Q: The target is a putative restriction endonuclease domain-containing protein from Nocardia.

Target sequence: MATHSIACAHRRGWTYQQVRDIELPYDWELVDGEITVRPRTDLWRNRVRDALLIALGGSRRAPYAVFAQQCVLVDEYNPAVPDITVVDQTCVDPYSTECLPPEAVTLVVDIVSETDHIDAWFRKPQLYATAGIAYFWRVERDEADRPIVYEYWLDHESGEYLPAPSGPHTGTLATRAPYPVRVDLTGFGADGH

Starting binder: MKVPQEAISPSGKNYIYVALYEEDGDKYLYVEIQDLDDPDVVQTSIYLLDENGNPSLVETRRN

A: All structures and binding changes here are computed predictions, with no measurement to confirm them.

Q: Is mutating the binder's serine 9 to aspartate, proline 10 to lysine and asparagine 54 to arginine an upgrade?

A: No, a large predicted downgrade, so the start remains the baseline. Originally, Ser9 grazes the target's Asp21 and Ile22, Pro10 rests against Asp21, and Asn54 hydrogen-bonds to the backbone of target Arg40. The variant cannot be placed reliably. Like charges near Asp21 and Arg40 may repel, but no single mutation can be blamed.

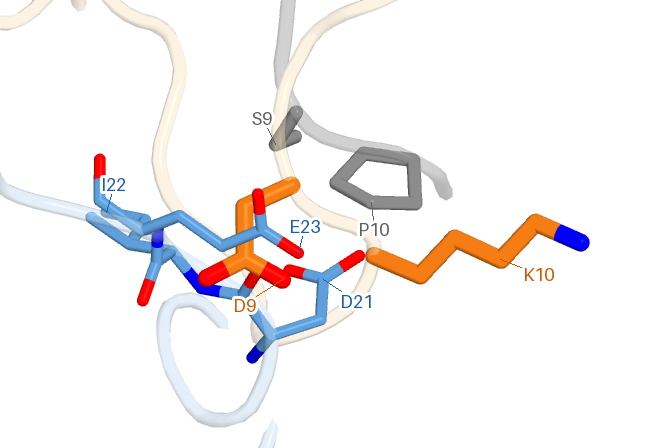
Proline 10 to lysine and serine 9 to aspartate, overlaid on the earlier pose, with old side chains gray, new ones orange, and target Asp21, Ile22 and Glu23 blue. The close-ups each come from a single predicted structure, whose polar contacts are dashed; a bond that most other predictions lack is treated as absent in the text.

Q: Would arginine 62 to phenylalanine strengthen how the binder grips the target?

A: Yes, it strengthens predicted binding and becomes the baseline. Arginine forms a salt bridge with target Glu34 and hydrogen-bonds to the backbone of Asp32 and Gly33. Phenylalanine instead lies against the target's Arg12, Gly13 and Trp14. Covering that surface with a ring may be worth more than polar bonds that compete with water, though contacts also shift elsewhere.

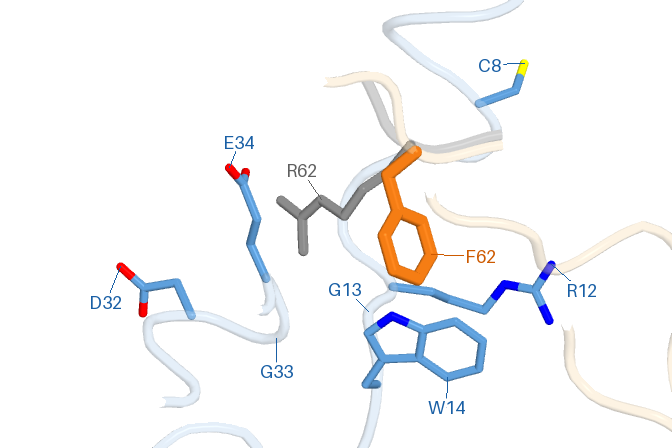
Arginine 62 to phenylalanine, with target Arg12, Gly13, Trp14, Asp32, Gly33 and Glu34.

Q: Is aspartate 35 to asparagine likely to strengthen binding?

A: No, it is predicted to weaken it greatly, and the baseline stays. The binder's Asp35 sits against target Trp14, while the variant has no dependable pose. That contact doesn't explain so large a loss from swapping an acid for an amide.

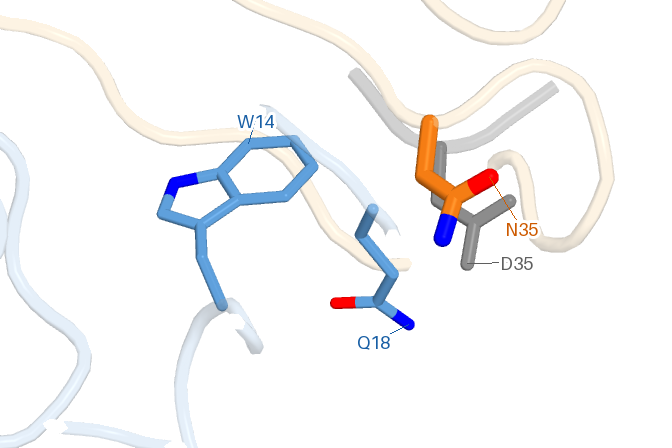
Aspartate 35 to asparagine, with target Trp14 and Gln18.

Q: Is asparagine 14 to phenylalanine an upgrade?

A: Yes, a predicted upgrade, and it is carried forward. Asparagine hydrogen-bonds to target Gln18 and touches Ile22. Phenylalanine gives up the bond but spreads across the target's Trp14, Gln18, Val19 and Ile22. Meanwhile, binder Lys13 loses its contacts, and binder Met1 and Val3 gain contacts with target Glu23 and Pro25, respectively. In this setting, the benefit could come from hydrophobic packing or from those wider shifts.

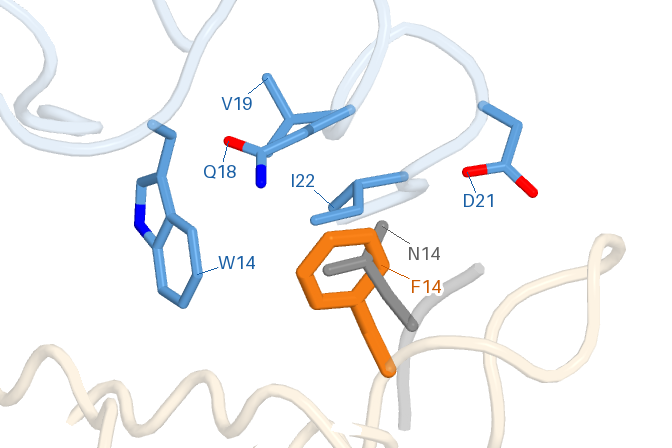
Asparagine 14 to phenylalanine, with target Trp14, Gln18, Val19 and Ile22.

Q: Would valine 3 to leucine, phenylalanine 14 to proline and isoleucine 33 to methionine together strengthen the grip?

A: No, the modelled grip is far weaker, and none is kept. In the baseline, Val3 meets target Pro25, Phe14 covers the patch around target Val19, and Ile33 contacts target Trp14 and Ile35. No trustworthy pose emerges for the variant. Proline is a plausible culprit because it lacks the backbone hydrogen used in strand pairing, but its effect isn't isolated.

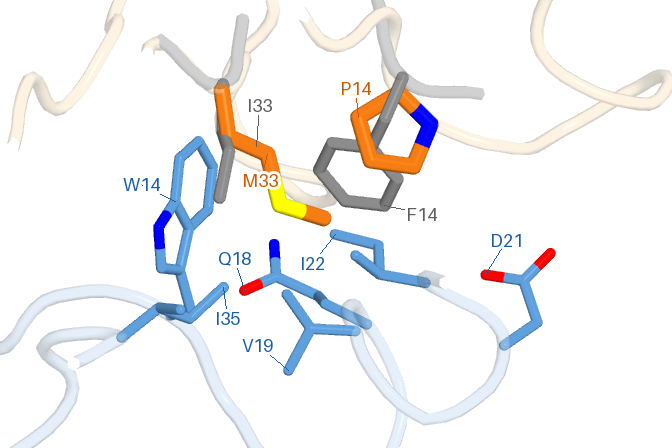
Phenylalanine 14 to proline and isoleucine 33 to methionine, overlaid on the earlier pose, with target Trp14, Gln18, Val19, Ile22 and Ile35.

Q: Is threonine 60 to serine likely to strengthen binding?

A: No, it is predicted to be neutral, so threonine stays. On the binder's last strand, Thr60 only brushes target Glu34, whereas serine hydrogen-bonds to it. Binder Met1 also loses contact with target Glu23. The new bond may do little more than replace one to water.

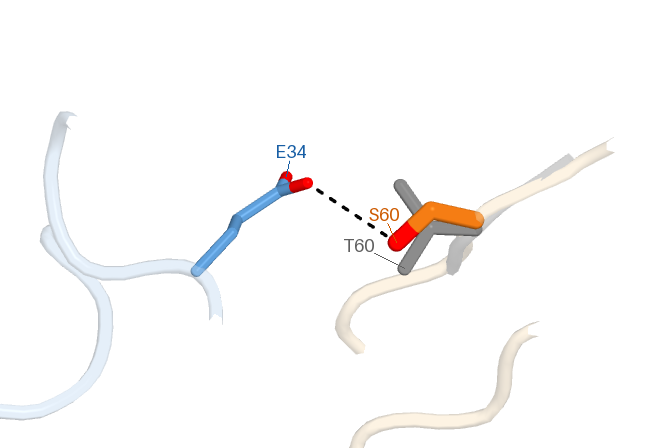
Threonine 60 to serine, with target Glu34.

Q: Is serine 9 to alanine an upgrade?

A: No, a computed downgrade, and it is dropped. Either side chain only skims the target's Asp21 and Ile22. Elsewhere, the binder's Met1, Val3 and Phe14 lose contact with target Glu23, Pro25 and Val19, respectively. The serine hydroxyl may help shape its loop and so position other residues.

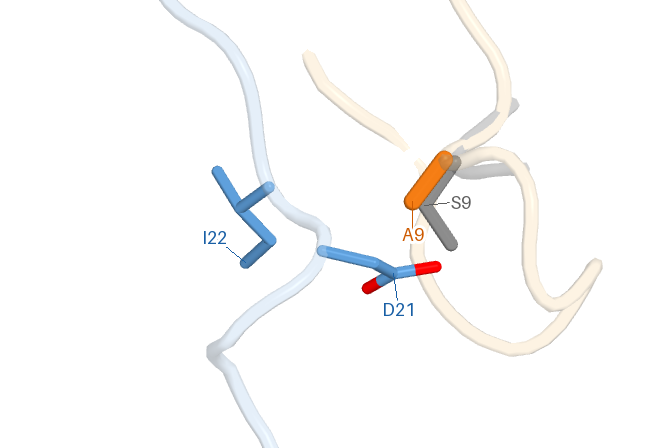
Serine 9 to alanine, with target Asp21 and Ile22.

Q: Would methionine 1 to arginine strengthen the binder's hold?

A: No, it weakens the predicted hold, so methionine stays. At the binder's tip, Met1 lies against target Glu23 and Pro25. Arginine finds no lasting partner, even with that glutamate available, and binder Val3 also leaves Pro25. A nonpolar side chain seems to suit this spot better.

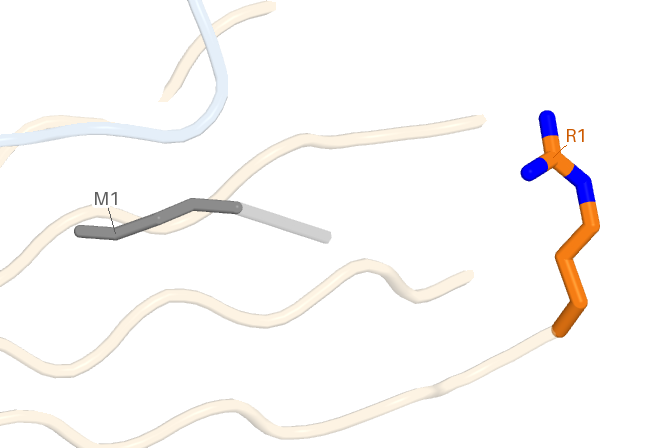
Methionine 1 to arginine, with the old binder overlaid on the new pose and no target residue near enough to draw.

Q: On the current baseline, is aspartate 35 to asparagine likely to strengthen binding?

A: No, this time the prediction is neutral, and aspartate is retained. Both residues rest against target Trp14, so that contact apparently needs no charge. The earlier, heavily penalized variant lacks the binder's Phe14, which suggests that tolerance at position 35 depends on the surrounding residues.

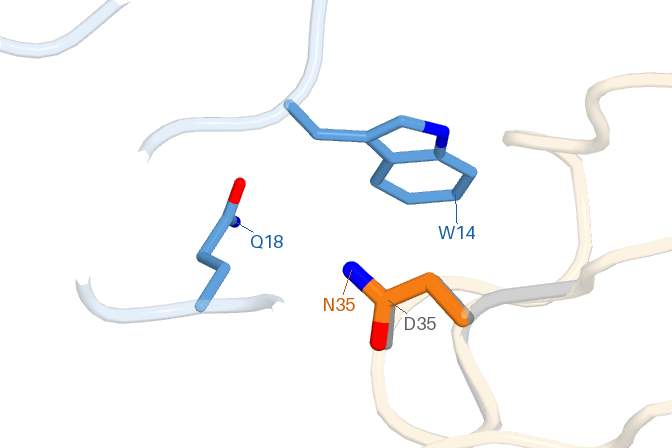
Aspartate 35 to asparagine, with target Trp14 and Gln18.

Q: Is leucine 20 to glutamate an upgrade?

A: Yes, a modelled upgrade, giving a new baseline. Leu20, on the binder's second strand, has no consistent contact with the target, and glutamate only just reaches target Tyr26. Binder Val31 loses its contact with target Leu24. These contacts don't explain the gain, though a charged residue may be more comfortable if the position is exposed to water.

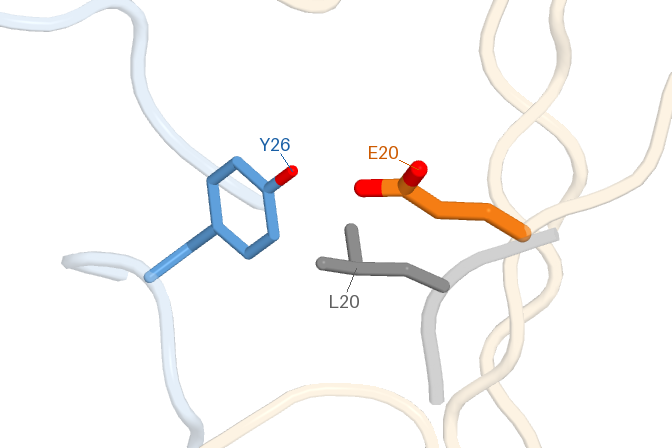
Leucine 20 to glutamate, with target Tyr26.

Q: Would reverting phenylalanine 14 to asparagine strengthen the grip?

A: No, predicted binding stays roughly where it is, and the baseline keeps Phe14. Of the ring's partners, asparagine retains only target Ile22. However, binder Lys13 regains a hydrogen bond to the backbone of target Gln17, and binder Asn54 and Pro55 pick up target Pro39 and Arg38. These may offset the lost packing, so the ring's advantage appears to depend on context.

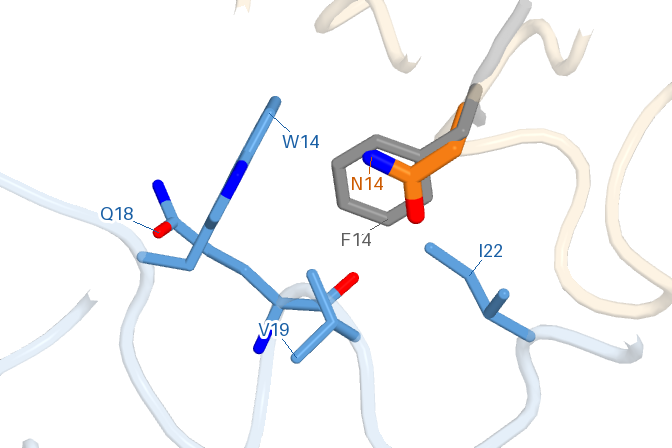
Phenylalanine 14 to asparagine, with target Trp14, Gln18, Val19 and Ile22.

Q: Is asparagine 52 to serine likely to strengthen binding?

A: No, it is expected to be neutral and isn't adopted. Asn52 sits in a binder loop without a stable target contact, and serine merely grazes target Arg40. Neither seems to engage enough to matter.

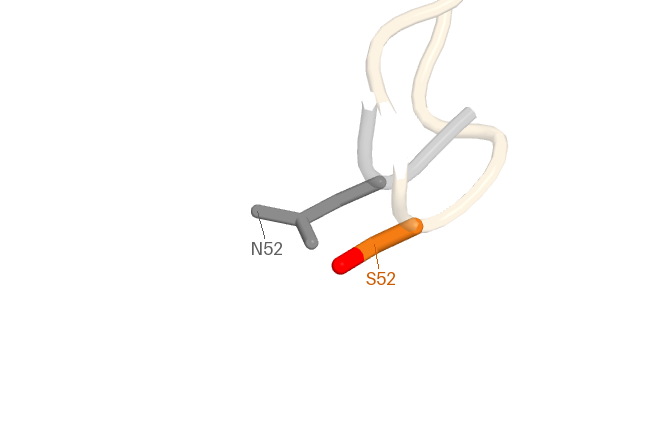
Asparagine 52 to serine, with no target residue near enough to draw.

Q: Is valine 18 to alanine an upgrade?

A: No, a predicted downgrade, so valine stays. Val18, on the binder's second strand, presses against target Pro25. Alanine still touches it, but a lone methyl group probably covers less of the proline ring than branched valine does.

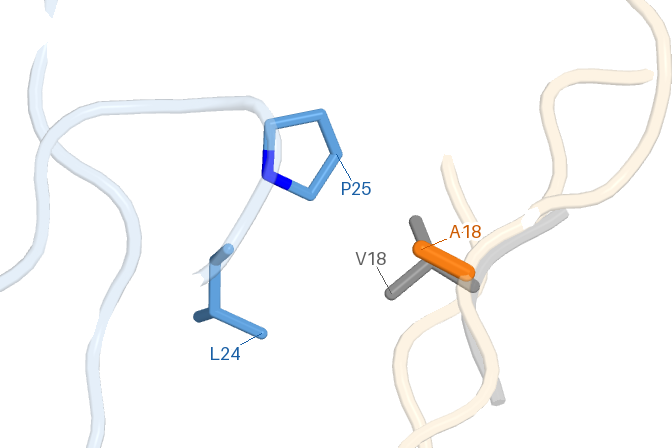
Valine 18 to alanine, with target Leu24 and Pro25.

Q: With Glu20 now in the binder, would threonine 60 to serine strengthen the grip?

A: No, computed binding again hardly moves, and the baseline stands. Serine turns threonine's faint touch on target Glu34 into a hydrogen bond, and binder Phe62 gains contact with target Arg12. Added contacts evidently need not bring a net benefit.

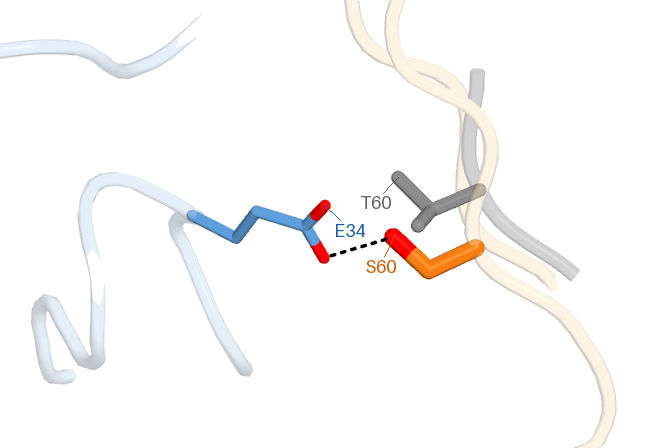
Threonine 60 to serine, with target Glu34.

Q: Is threonine 60 to lysine likely to strengthen binding?

A: No, it too is predicted to be neutral, and threonine remains. The longer lysine lies along target Glu34, forms a salt bridge with it and hydrogen-bonds to target Thr36. Among other shifts, binder Gln43 loses its hydrogen bond to target Trp14. That loss, or the cost of stripping water from charged groups, may cancel the gains.

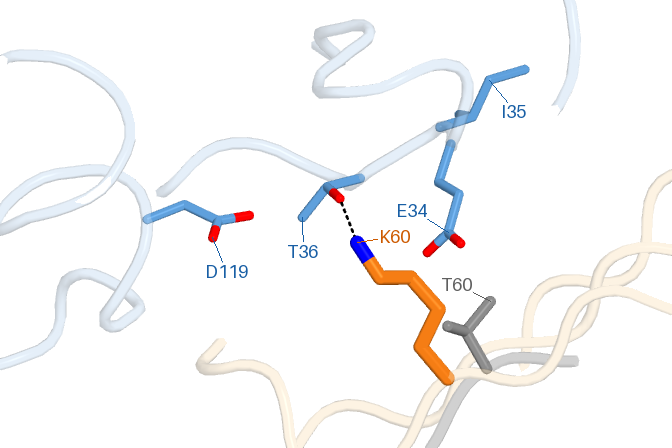
Threonine 60 to lysine, with target Glu34, Ile35, Thr36 and Asp119.

Q: Is valine 18 to serine an upgrade?

A: No, a modelled downgrade, and it is set aside. Valine's packing against target Pro25 dwindles to a glancing contact, although binder Val31 regains target Leu24. Together with the alanine variant, this suggests that position 18 needs some nonpolar bulk.

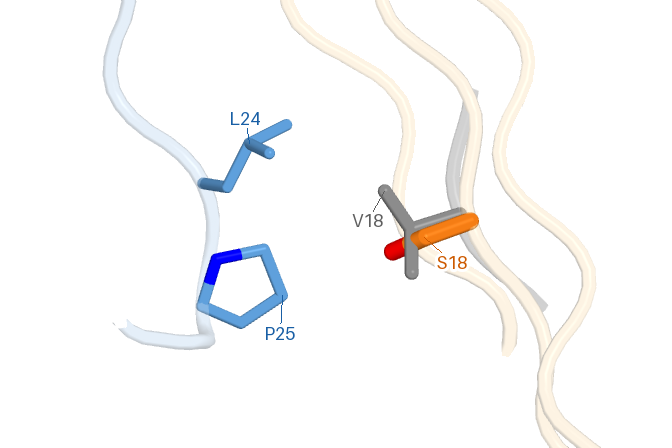
Valine 18 to serine, with target Leu24 and Pro25.

Q: Would proline 4 to leucine, phenylalanine 14 to asparagine and asparagine 54 to methionine together strengthen the grip?

A: Yes, they strengthen predicted binding, and all enter the baseline. On the binder's first strand, Pro4 has no persistent target contact, whereas leucine reaches target Pro25. Methionine trades asparagine's hydrogen bond to the backbone of target Arg40 for packing against Pro39 and Arg40. Binder Asn14 again keeps only target Ile22, while Lys13 recovers its bond to target Gln17. Since that reversion alone is neutral, the new nonpolar contacts plausibly supply the gain, but their contributions can't be separated.

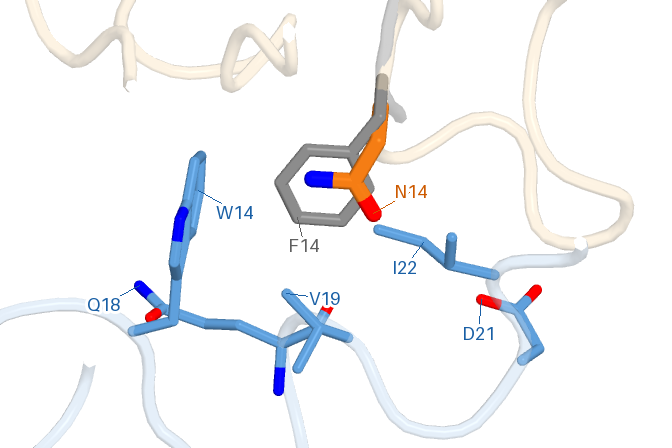
Phenylalanine 14 to asparagine, with target Trp14, Gln18, Val19, Asp21 and Ile22.

Q: Which design comes out best overall?

A: That latest variant, which is predicted to bind far better than the start and has a confidently modelled interface. It carries proline 4 to leucine, leucine 20 to glutamate, asparagine 54 to methionine and arginine 62 to phenylalanine.

Final binder: MKVLQEAISPSGKNYIYVAEYEEDGDKYLYVEIQDLDDPDVVQTSIYLLDENGMPSLVETRFN

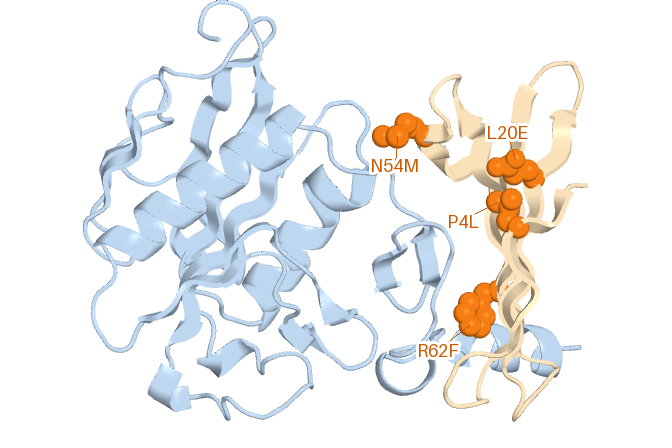
The final complex, with the target pale blue, the binder pale orange and side chains that differ from the start as orange spheres.

Q: What does this target want from a binder?

A: The predictions favor broad, mostly nonpolar packing. Target Trp14 is surrounded by the binder's Ile33, Asp35, Val41, Gln43 and an aromatic ring at position 62. Target Pro25 suits aliphatic bulk, from binder Val18 and possibly Leu4. The target stretch from Thr36 to Arg40 is covered by binder Tyr47, Met54 and Pro55. Hydrogen bonds from binder Ser11, Gln43 and Tyr47 complement this packing, though no variant tests them.

The predictions also favor keeping the binder's Met1, Ser9 and Glu20. Position 14 can take phenylalanine or asparagine, depending on context, and extra polar bonds from position 60 bring no clear benefit. They argue against shrinking Val18, putting arginine at position 1, or using the combinations that include Pro14 or Asp9, Lys10 and Arg54. Asp35 is safest left alone, particularly when position 14 is asparagine.